The target was parkin coregulated gene protein isoform X3 from Percomorphaceae, possibly a single domain of it.

Target sequence: MLKRKTTTELKAEAFTVRAGMKNAVVDIERIDYHHYLPLFFEGLRETTHPYETLACQGVYDMLDHGGPKILPVIPLLVQPIREALNTRNHRVMCNMLKVLQRLVTSADGVGEALVPYYRNILPMFNIFKDKKSLDSESGDDVADLVKETLTVMEQHGGQNAFMHIKYMIPTYQSCTRN

Starting binder: MSELKKKFDELFEEFLEYLEEGKEPDSPFIKKLEKLFEEARKSNTEEGKKIFRALFSMRFRLILRLK

The predicted pose of the binder on its target:
Amino acid sequence: MLKRKTTTELKAEAFTVRAGMKNAVVDIERIDYHHYLPLFFEGLRETTHPYETLACQGVYDMLDHGGPKILPVIPLLVQPIREALNTRNHRVMCNMLKVLQRLVTSADGVGEALVPYYRNILPMFNIFKDKKSLDSESGDDVADLVKETLTVMEQHGGQNAFMHIKYMIPTYQSCTRN
Amino acid sequence: MSELKKKFDELFEEFLEYLEEGKEPDSPFIKKLEKLFEEARKSNTEEGKKIFRALFSMRFRLILRLK
């Protein structure tokens, strides 16, 4: 005969599940962005299902809920960003460009904090800015995404953003003037 | 590794069912998730790291929906 659980044991199990889920919620809101945000940015190189989708979704979820925790992490994101762009993979490039647009809009000061690192990020933009290429699954045009991303970076990069972008990408035209 | 990926694939199918049906995950699923999460972390492999990220994202999505 199978042992039946008592009401007290059933309540303890329900509380444990609830406490486990509640602790998971607290852990996510208290997660160490210094450790996990770079880890997720490393995943933006994934191109296979479901790893690609889950990595991108995880980055968006963290950026949507990170608030002030994002800004201090910016220096640690530079290497994963470079490594993803260096794959020269069109789908990885499209995903990273979209993430960069979300990143610079995700919290106050983030766009400006990225400017000192343009020299590490923007060289690969030059390779793709004139490339006629549509991703067949998404319909994204890499060259259009490069232009959009540079526009968003300038808009959120403060007074020095245009000059730093122009230095790295001499053909860039400002989204506001000239 | 291969065994880690097999466990992940099975758990991912269960995850999709929870998302589609909008149900709260049951205790066995949560226990499998947390155990596999720890296994992926301890593996110190590229496969383990990508499974770790996937599990983290899955857990985040489930928790956000329950809020």
């Amino acid at each position: 005969m199978l042992k039946r659980k008592t009401t007290t044991e059933l309540k303890a199990e329900a509380f444990t599940v609830r406490a486990g889920m509640k602790n998971a919620v607290v852990d996510i809101e208290r997660i160490d962005y210094h450790h996990y945000l770079p880890l997720f940015f490393e995943g933006l190189r994934e191109t296979t299902h479901p790893y690609e989708t889950l990595a991108c979704q995880g980055v968006y979820d963290m950026l949507d809920h990170g608030g002030p925790k994002i800004l201090p992490v910016i220096p640690l994101l530079v290497q994963p960003i470079r490594e993803a762009l260096n794959t020269r993979n069109h789908r990885v490039m499209c995903n990273m460009l979209k993430v960069l647009q979300r990143l610079v809009t995700s919290a106050d000061g983030v766009g400006e904090a990225l400017v000192p690192y343009y020299r590490n990020i923007l060289p690969m933009f030059n390779i793709f800015k004139d490339k006629k290429s549509l991703d067949s699954e998404s319909g994204d045009d890499v060259a259009d995404l490069v232009k959009e991303t540079l526009t968003v970076m300038e808009q959120h990069g403060g007074q020095n953003a245009f000059m730093h972008i122009k230095y790295m990408i001499p053909t860039y035209q400002s989204c506001t003037r000239n | 590794m291969s065994e880690l990926k097999k466990k992940f694939d099975e758990l991912f199918e269960e995850f999709l069912e929870y998302l589609e049906e909008g149900k709260e995950p049951d205790s066995p699923f949560i226990k499998k998730l947390e155990k596999l999460f720890e296994e992926a972390r301890k593996s110190n492999t590229e496969e383990g790291k990508k499974i770790f990220r996937a599990l983290f994202s899955m857990r985040f999505r489930l928790i956000l929906r329950l809020k």

All structures here, and all gains, losses and ties, were computed rather than measured.

The first candidate was F52E/R53M, in binder helix 3. F52 had rested against target Y36 and L39, while R53 had touched target L39, F40 and G43 and formed a salt bridge with E46. Once these substitutions were adopted, the binder was predicted to bind more tightly, and it became the running best. E52 added hydrogen bonds to target H35 and Y36, and M53 settled against target L39, F40 and A55. That greasy patch may suit methionine better than arginine, though either substitution could explain the gain.

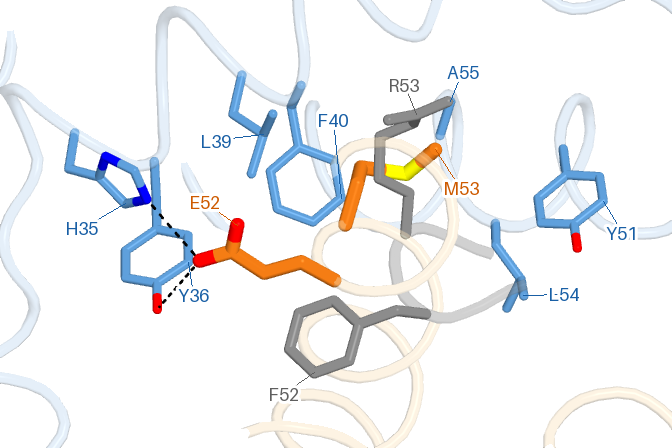
F52E/R53M by target H35, Y36, L39 and F40, with old side chains gray, new ones orange and target residues blue. Each close-up shows one of several predicted models, with close polar atoms joined by dashes; some don't hold up in repeat predictions, and the text doesn't count them.

S43A/R59L changed residues in helices 2 and 3 that had no lasting target contact. The binder's predicted hold was essentially unchanged. Neither new side chain engaged the target, which probably explains the tie, and neither was kept.

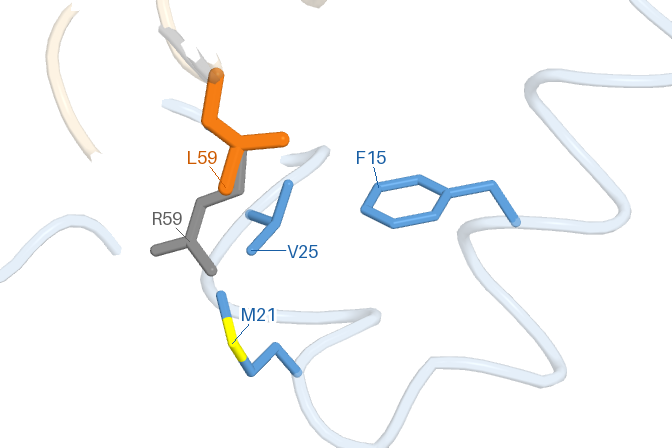
R59L near target F15, M21 and V25, with the old binder overlaid on the new pose.

In L11I/K50R/I63M, binder L11 had been clear of the target, K50 had touched target E46 and Y51, and I63 had touched target V25 and I28. Modelled engagement was comparable to the running best, which stayed. R50 made a salt bridge to target E46 and a hydrogen bond to T48, while M63 reached only target V25. The new polar bonds may have done little more than replace bonds to water.

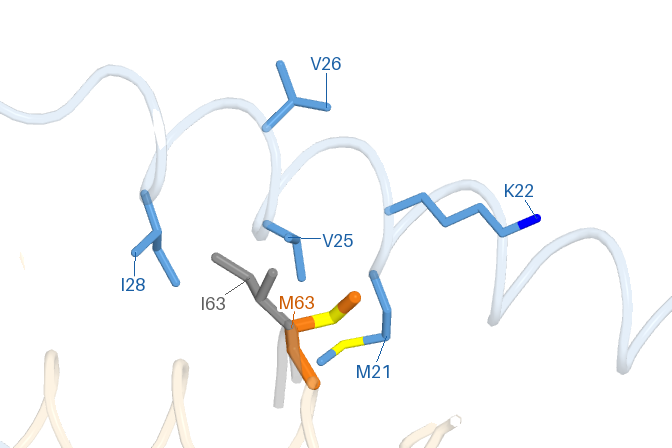
I63M beside target V25 and I28.

E34D/M53E/K67E replaced the methionine lying against target L39, F40 and A55, plus two residues without steady contacts. The predictions made it a heavy loser for binding. E53 kept only target L39, and binder I30 and I63 slipped off target M21 and V25, respectively. The likeliest cause was the cost of putting a charge against a hydrophobic patch.

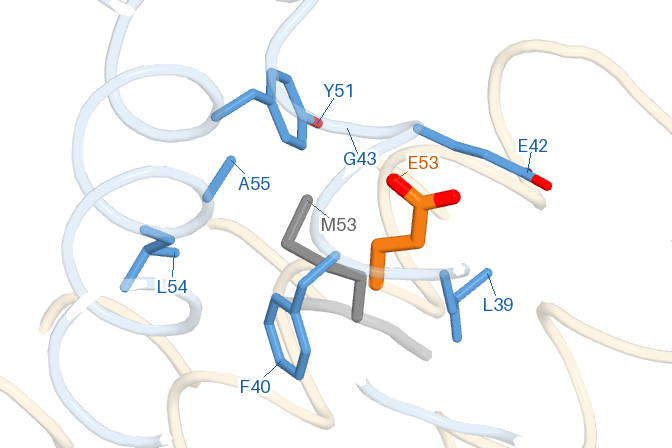
M53E beside target L39, F40 and A55.

G22I/K50L/S57I altered a binder loop glycine off the interface, the lysine beside target E46 and Y51, and a serine that touched target F40 and hydrogen-bonded to the backbone of target L54. The computed association was far weaker than in the running best. L50 kept the lysine's partners, but I57 lost the hydrogen bond and met target G58, and the pose moved. A branched side chain without a hydroxyl probably fitted poorly so close to the target helix.

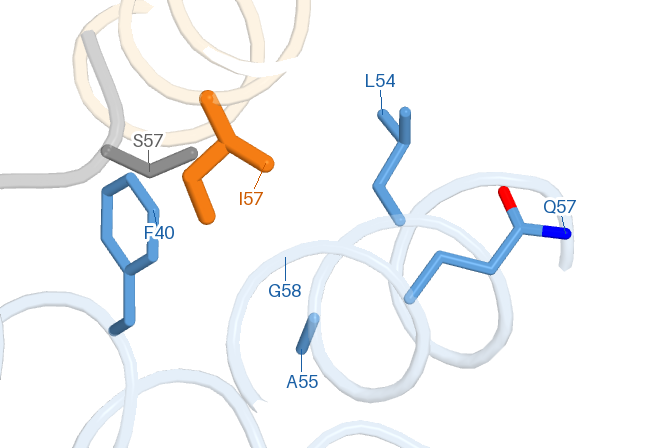
S57I beside target F40, L54 and G58.

E21Y/I30V/K50I changed the same lysine, along with binder E21, which had no steady partner, and I30, which leaned on target M21. With these in place, the binder was expected to bind about as before, and they were not kept. V30 lost target M21, while I50 still touched target E46 and Y51, suggesting that position 50 did not need a charge.

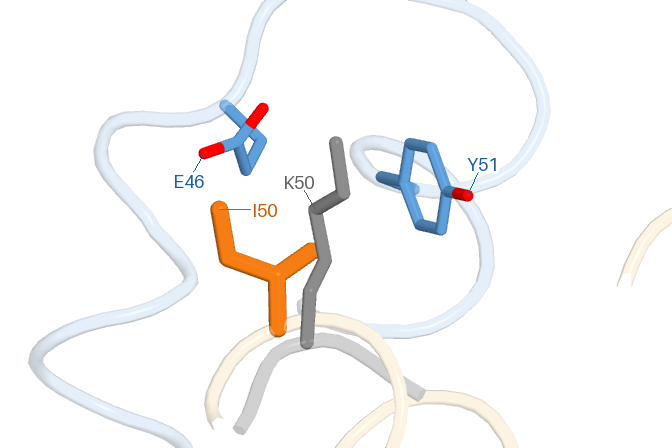
K50I beside target E46 and Y51.

In E20Q/F37W/A54I, binder E20 had been free, F37 had touched target Y36, and A54 had sat against target Y51. The model made this look like a much worse binder than the running best. The pose shifted, bringing Q20 to target R4, K5 and L10, and I54 to target F15, while W37 hydrogen-bonded to target Y36. However, binder F8 left target P50 and Y51. Bulk at position 54 may have levered helix 1 out of place.

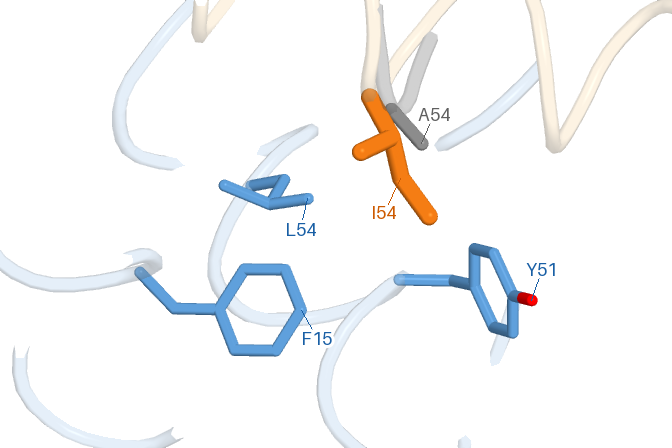
A54I near target F15, Y51 and L54, with the old binder overlaid on the new pose.

K50R/I63M revisited the lysine on target E46 and Y51 and the isoleucine on target V25 and I28, this time leaving binder L11 alone. The predicted grip stayed about the same. R50 again bonded to target E46 and T48, M63 kept both of the isoleucine's partners, and binder E24 paired with target R18. Extra polar contacts again brought no evident benefit, and the running best stood.

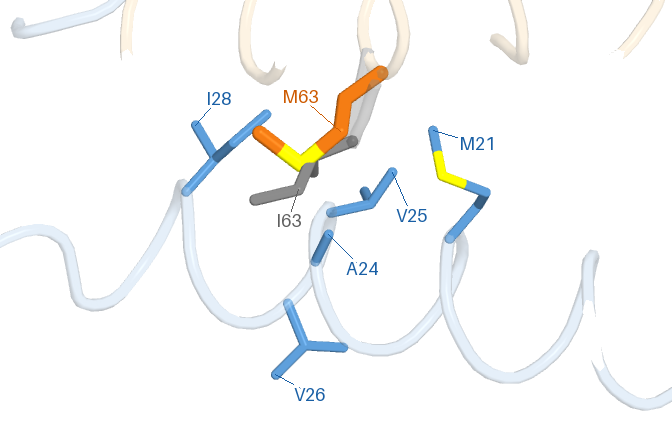
I63M among target M21, V25 and I28.

K49E/A54L reversed the charge of a lysine that touched target L39 and paired with E42, and enlarged the alanine against target Y51. Predicted engagement fell sharply relative to the running best. E49 lost the salt bridge, and although the new leucine reached target L54, binder F8 came off target Y51. Repulsion from target E42 and crowding around Y51 were both plausible causes.

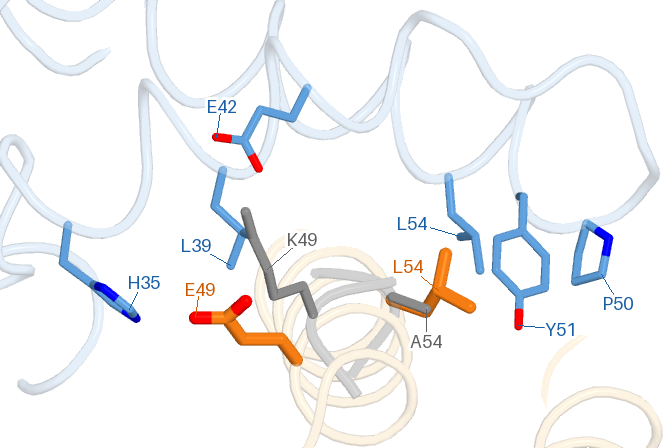
K49E/A54L by target L39, E42, Y51 and L54.

M53F/A54T/L62I changed the helix 3 residues lying on target L39, F40 and A55, resting on Y51, and grazing M21, respectively. This candidate lost by a wide margin in predicted binding. The model could not place it reliably, so no contacts explained the result. A rigid ring at position 53 or a branched side chain at 54 may have been hard to accommodate.

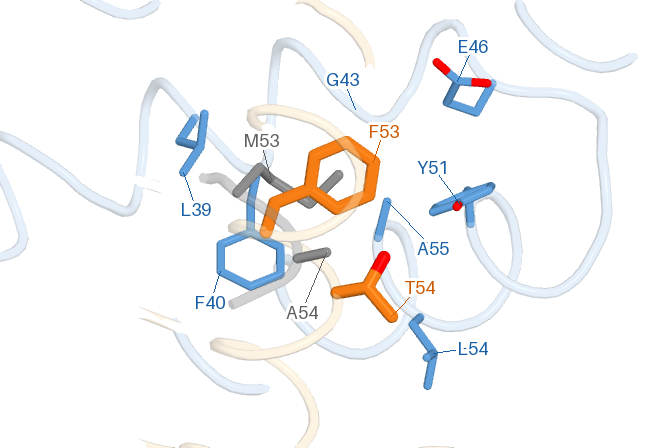
M53F/A54T with target L39, F40, Y51 and A55.

E21D/M53S shortened a binder glutamate outside the interface and the methionine on target L39, F40 and A55. Binding was computed to be much weaker than in the running best. S53 still touched target L39 and F40 but fell short of A55. Since D21 made no steady contact either, an underfilled hydrophobic patch was the likely reason.

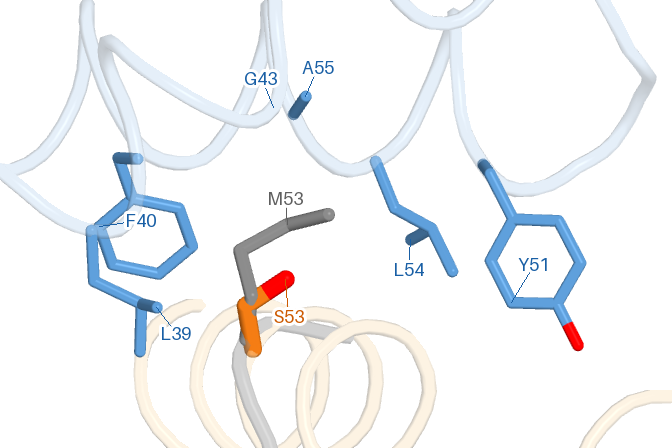
M53S beside target L39, F40 and A55.

In A54L/R61E/L66Y, binder A54 had touched target Y51, R61 had formed a salt bridge with target D61, and L66 had brushed target R18. With the substitutions made, the binder was predicted to bind far more loosely. No dependable pose emerged to show why. Glutamate facing target D61 could be repelled, and every earlier candidate that enlarged binder A54 had also fared badly.

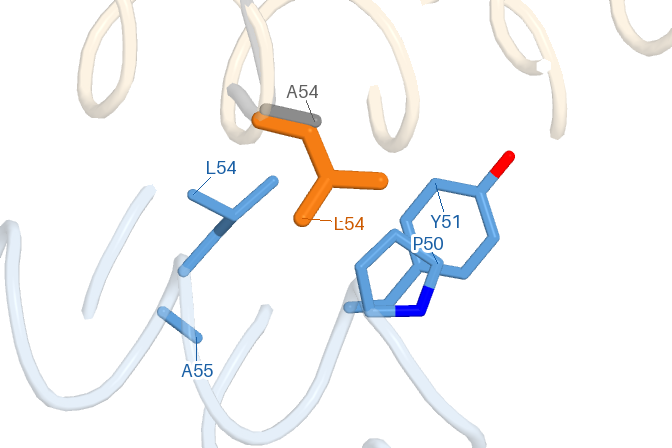
A54L near target P50, Y51 and L54, with the variant overlaid on the earlier pose.

F8K/F60M removed two binder rings, one in helix 1 against target P50 and Y51, the other in helix 3 among target I28, I31, D61, M62 and H65. The modelled hold loosened greatly. In a shifted pose, K8 hydrogen-bonded to target Y51 but lost P50, and M60 lay against target F40, G58 and M62. Losing aromatic cover over target P50 may have mattered, but the two effects could not be separated.

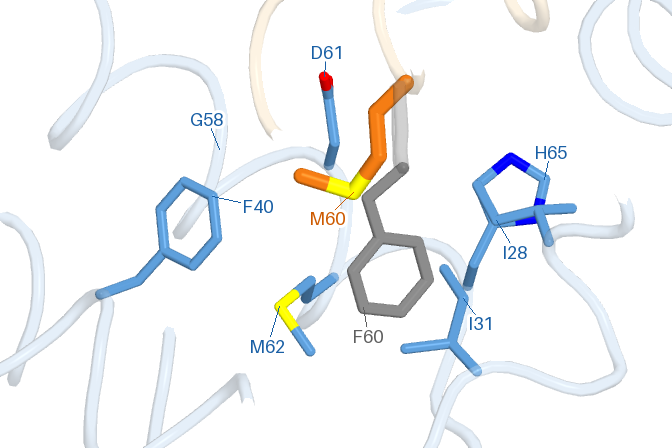
F60M among target I28, F40, G58 and M62.

E52H/S57W replaced the glutamate hydrogen-bonded to target H35 and Y36 and the serine bonded to the backbone of target L54. Computed engagement was reduced relative to the running best. H52 kept the bond to target Y36 but not H35, and W57 traded the backbone bond for one to target D61. Binder M58 also left target L54. The tryptophan's new contacts may have only partly offset these losses.

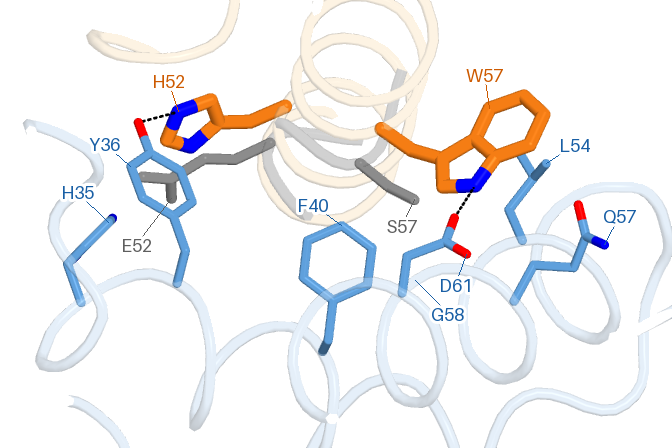
E52H/S57W by target H35, Y36, L54 and D61.

In E20L/F56Y/L66A, binder E20 had no steady partner, F56 lay against target I31, Y36 and F40, and L66 skimmed target R18. The candidate came out neutral for predicted binding and was set aside. Y56 kept the same neighbours, although the pose moved and binder F60 lost target H65. Either aromatic ring seemed able to cover this patch.

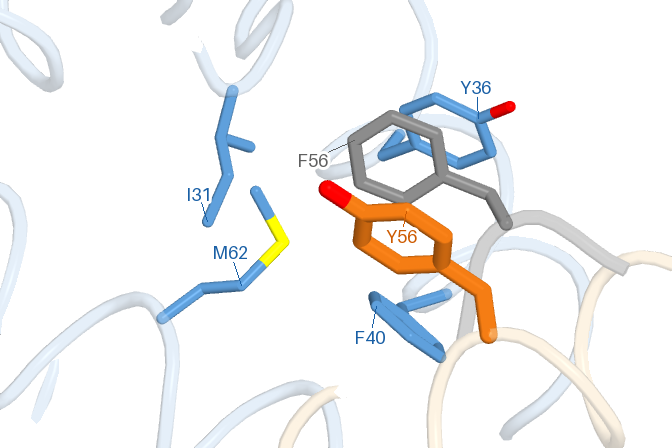
F56Y beside target I31, Y36 and F40.

R59L/F60L/K67Q replaced two basic binder residues without steady contacts and the ring among target I28, I31, D61, M62 and H65. In the model it looked like a better binder than the running best, and it took that place. The pose shifted, with L59 on target V17 and M21, L60 on target I31 and F40, and Q67 just reaching target I28, while binder E52 let go of target Y36. The new hydrophobic contacts probably helped. R59L had made none when paired with S43A, so they may have depended on the accompanying substitutions.

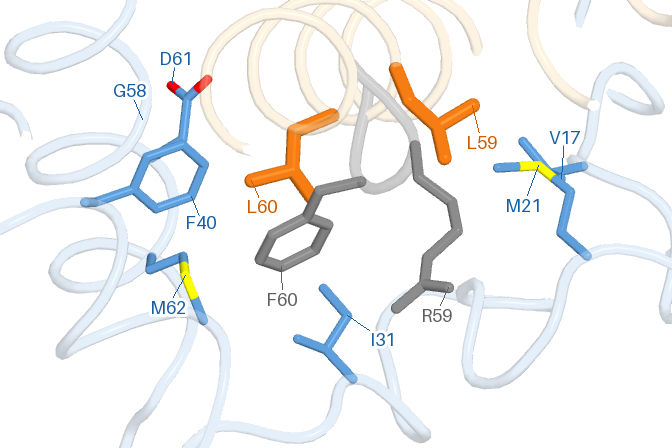
R59L/F60L by target V17, M21, I31 and F40.

F37Q/L62T/I63M was built on this new running best, where binder F37 touched target M21 and Y36, and L62 and I63 had no lasting contacts. Its predicted binding was about as strong, and it was not kept. Q37 hydrogen-bonded to target Y36, T62 met target M21, and M63 met target M21 and D27. These additions may simply have balanced the loss of the ring.

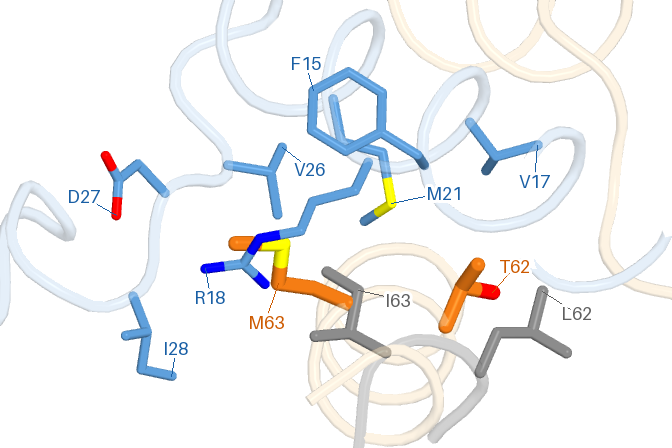
L62T/I63M near target M21 and D27.

The best design overall carried F52E/R53M/R59L/F60L/K67Q and was predicted to bind far better than the start.

Final binder: MSELKKKFDELFEEFLEYLEEGKEPDSPFIKKLEKLFEEARKSNTEEGKKIEMALFSMLLRLILRLQ

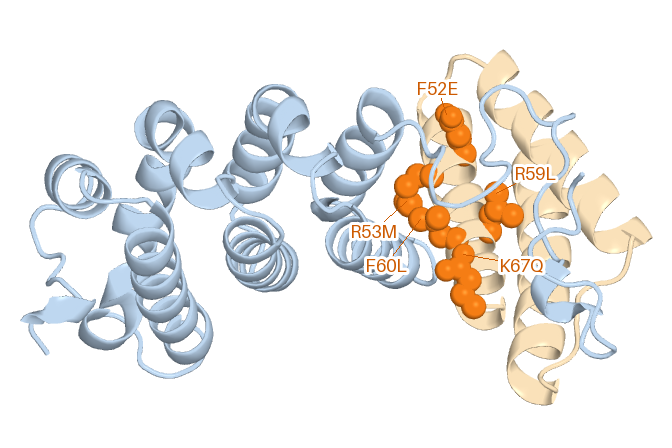
The final complex, with the target pale blue, the binder pale orange and the F52E/R53M/R59L/F60L/K67Q side chains as orange spheres.

The predictions favored a largely hydrophobic face on binder helix 3, although substitutions came in groups and preferences at single positions remain inferences. That face had methionine at 53 against target L39, F40 and A55, an aromatic ring at 56 over target I31, Y36 and F40, and leucines at 59 and 60 spanning target V17, M21, I31 and F40. Small residues suited the close approaches: alanine at 54 beside target Y51, and serine at 57 bonding to the backbone of target L54. From helix 1, binder F8 and F12 covered target P50, Y51 and L54. Around this core, binder K49 paired with target E42, binder R61 with target D61, and binder E52 with target H35.

Binder positions 50 and 63 tolerated some variety without gain. The predictions disfavored candidates with glutamate, serine or phenylalanine at 53, larger side chains at 54 or 57, acids at 49 or 61, or lysine at 8 combined with methionine at 60.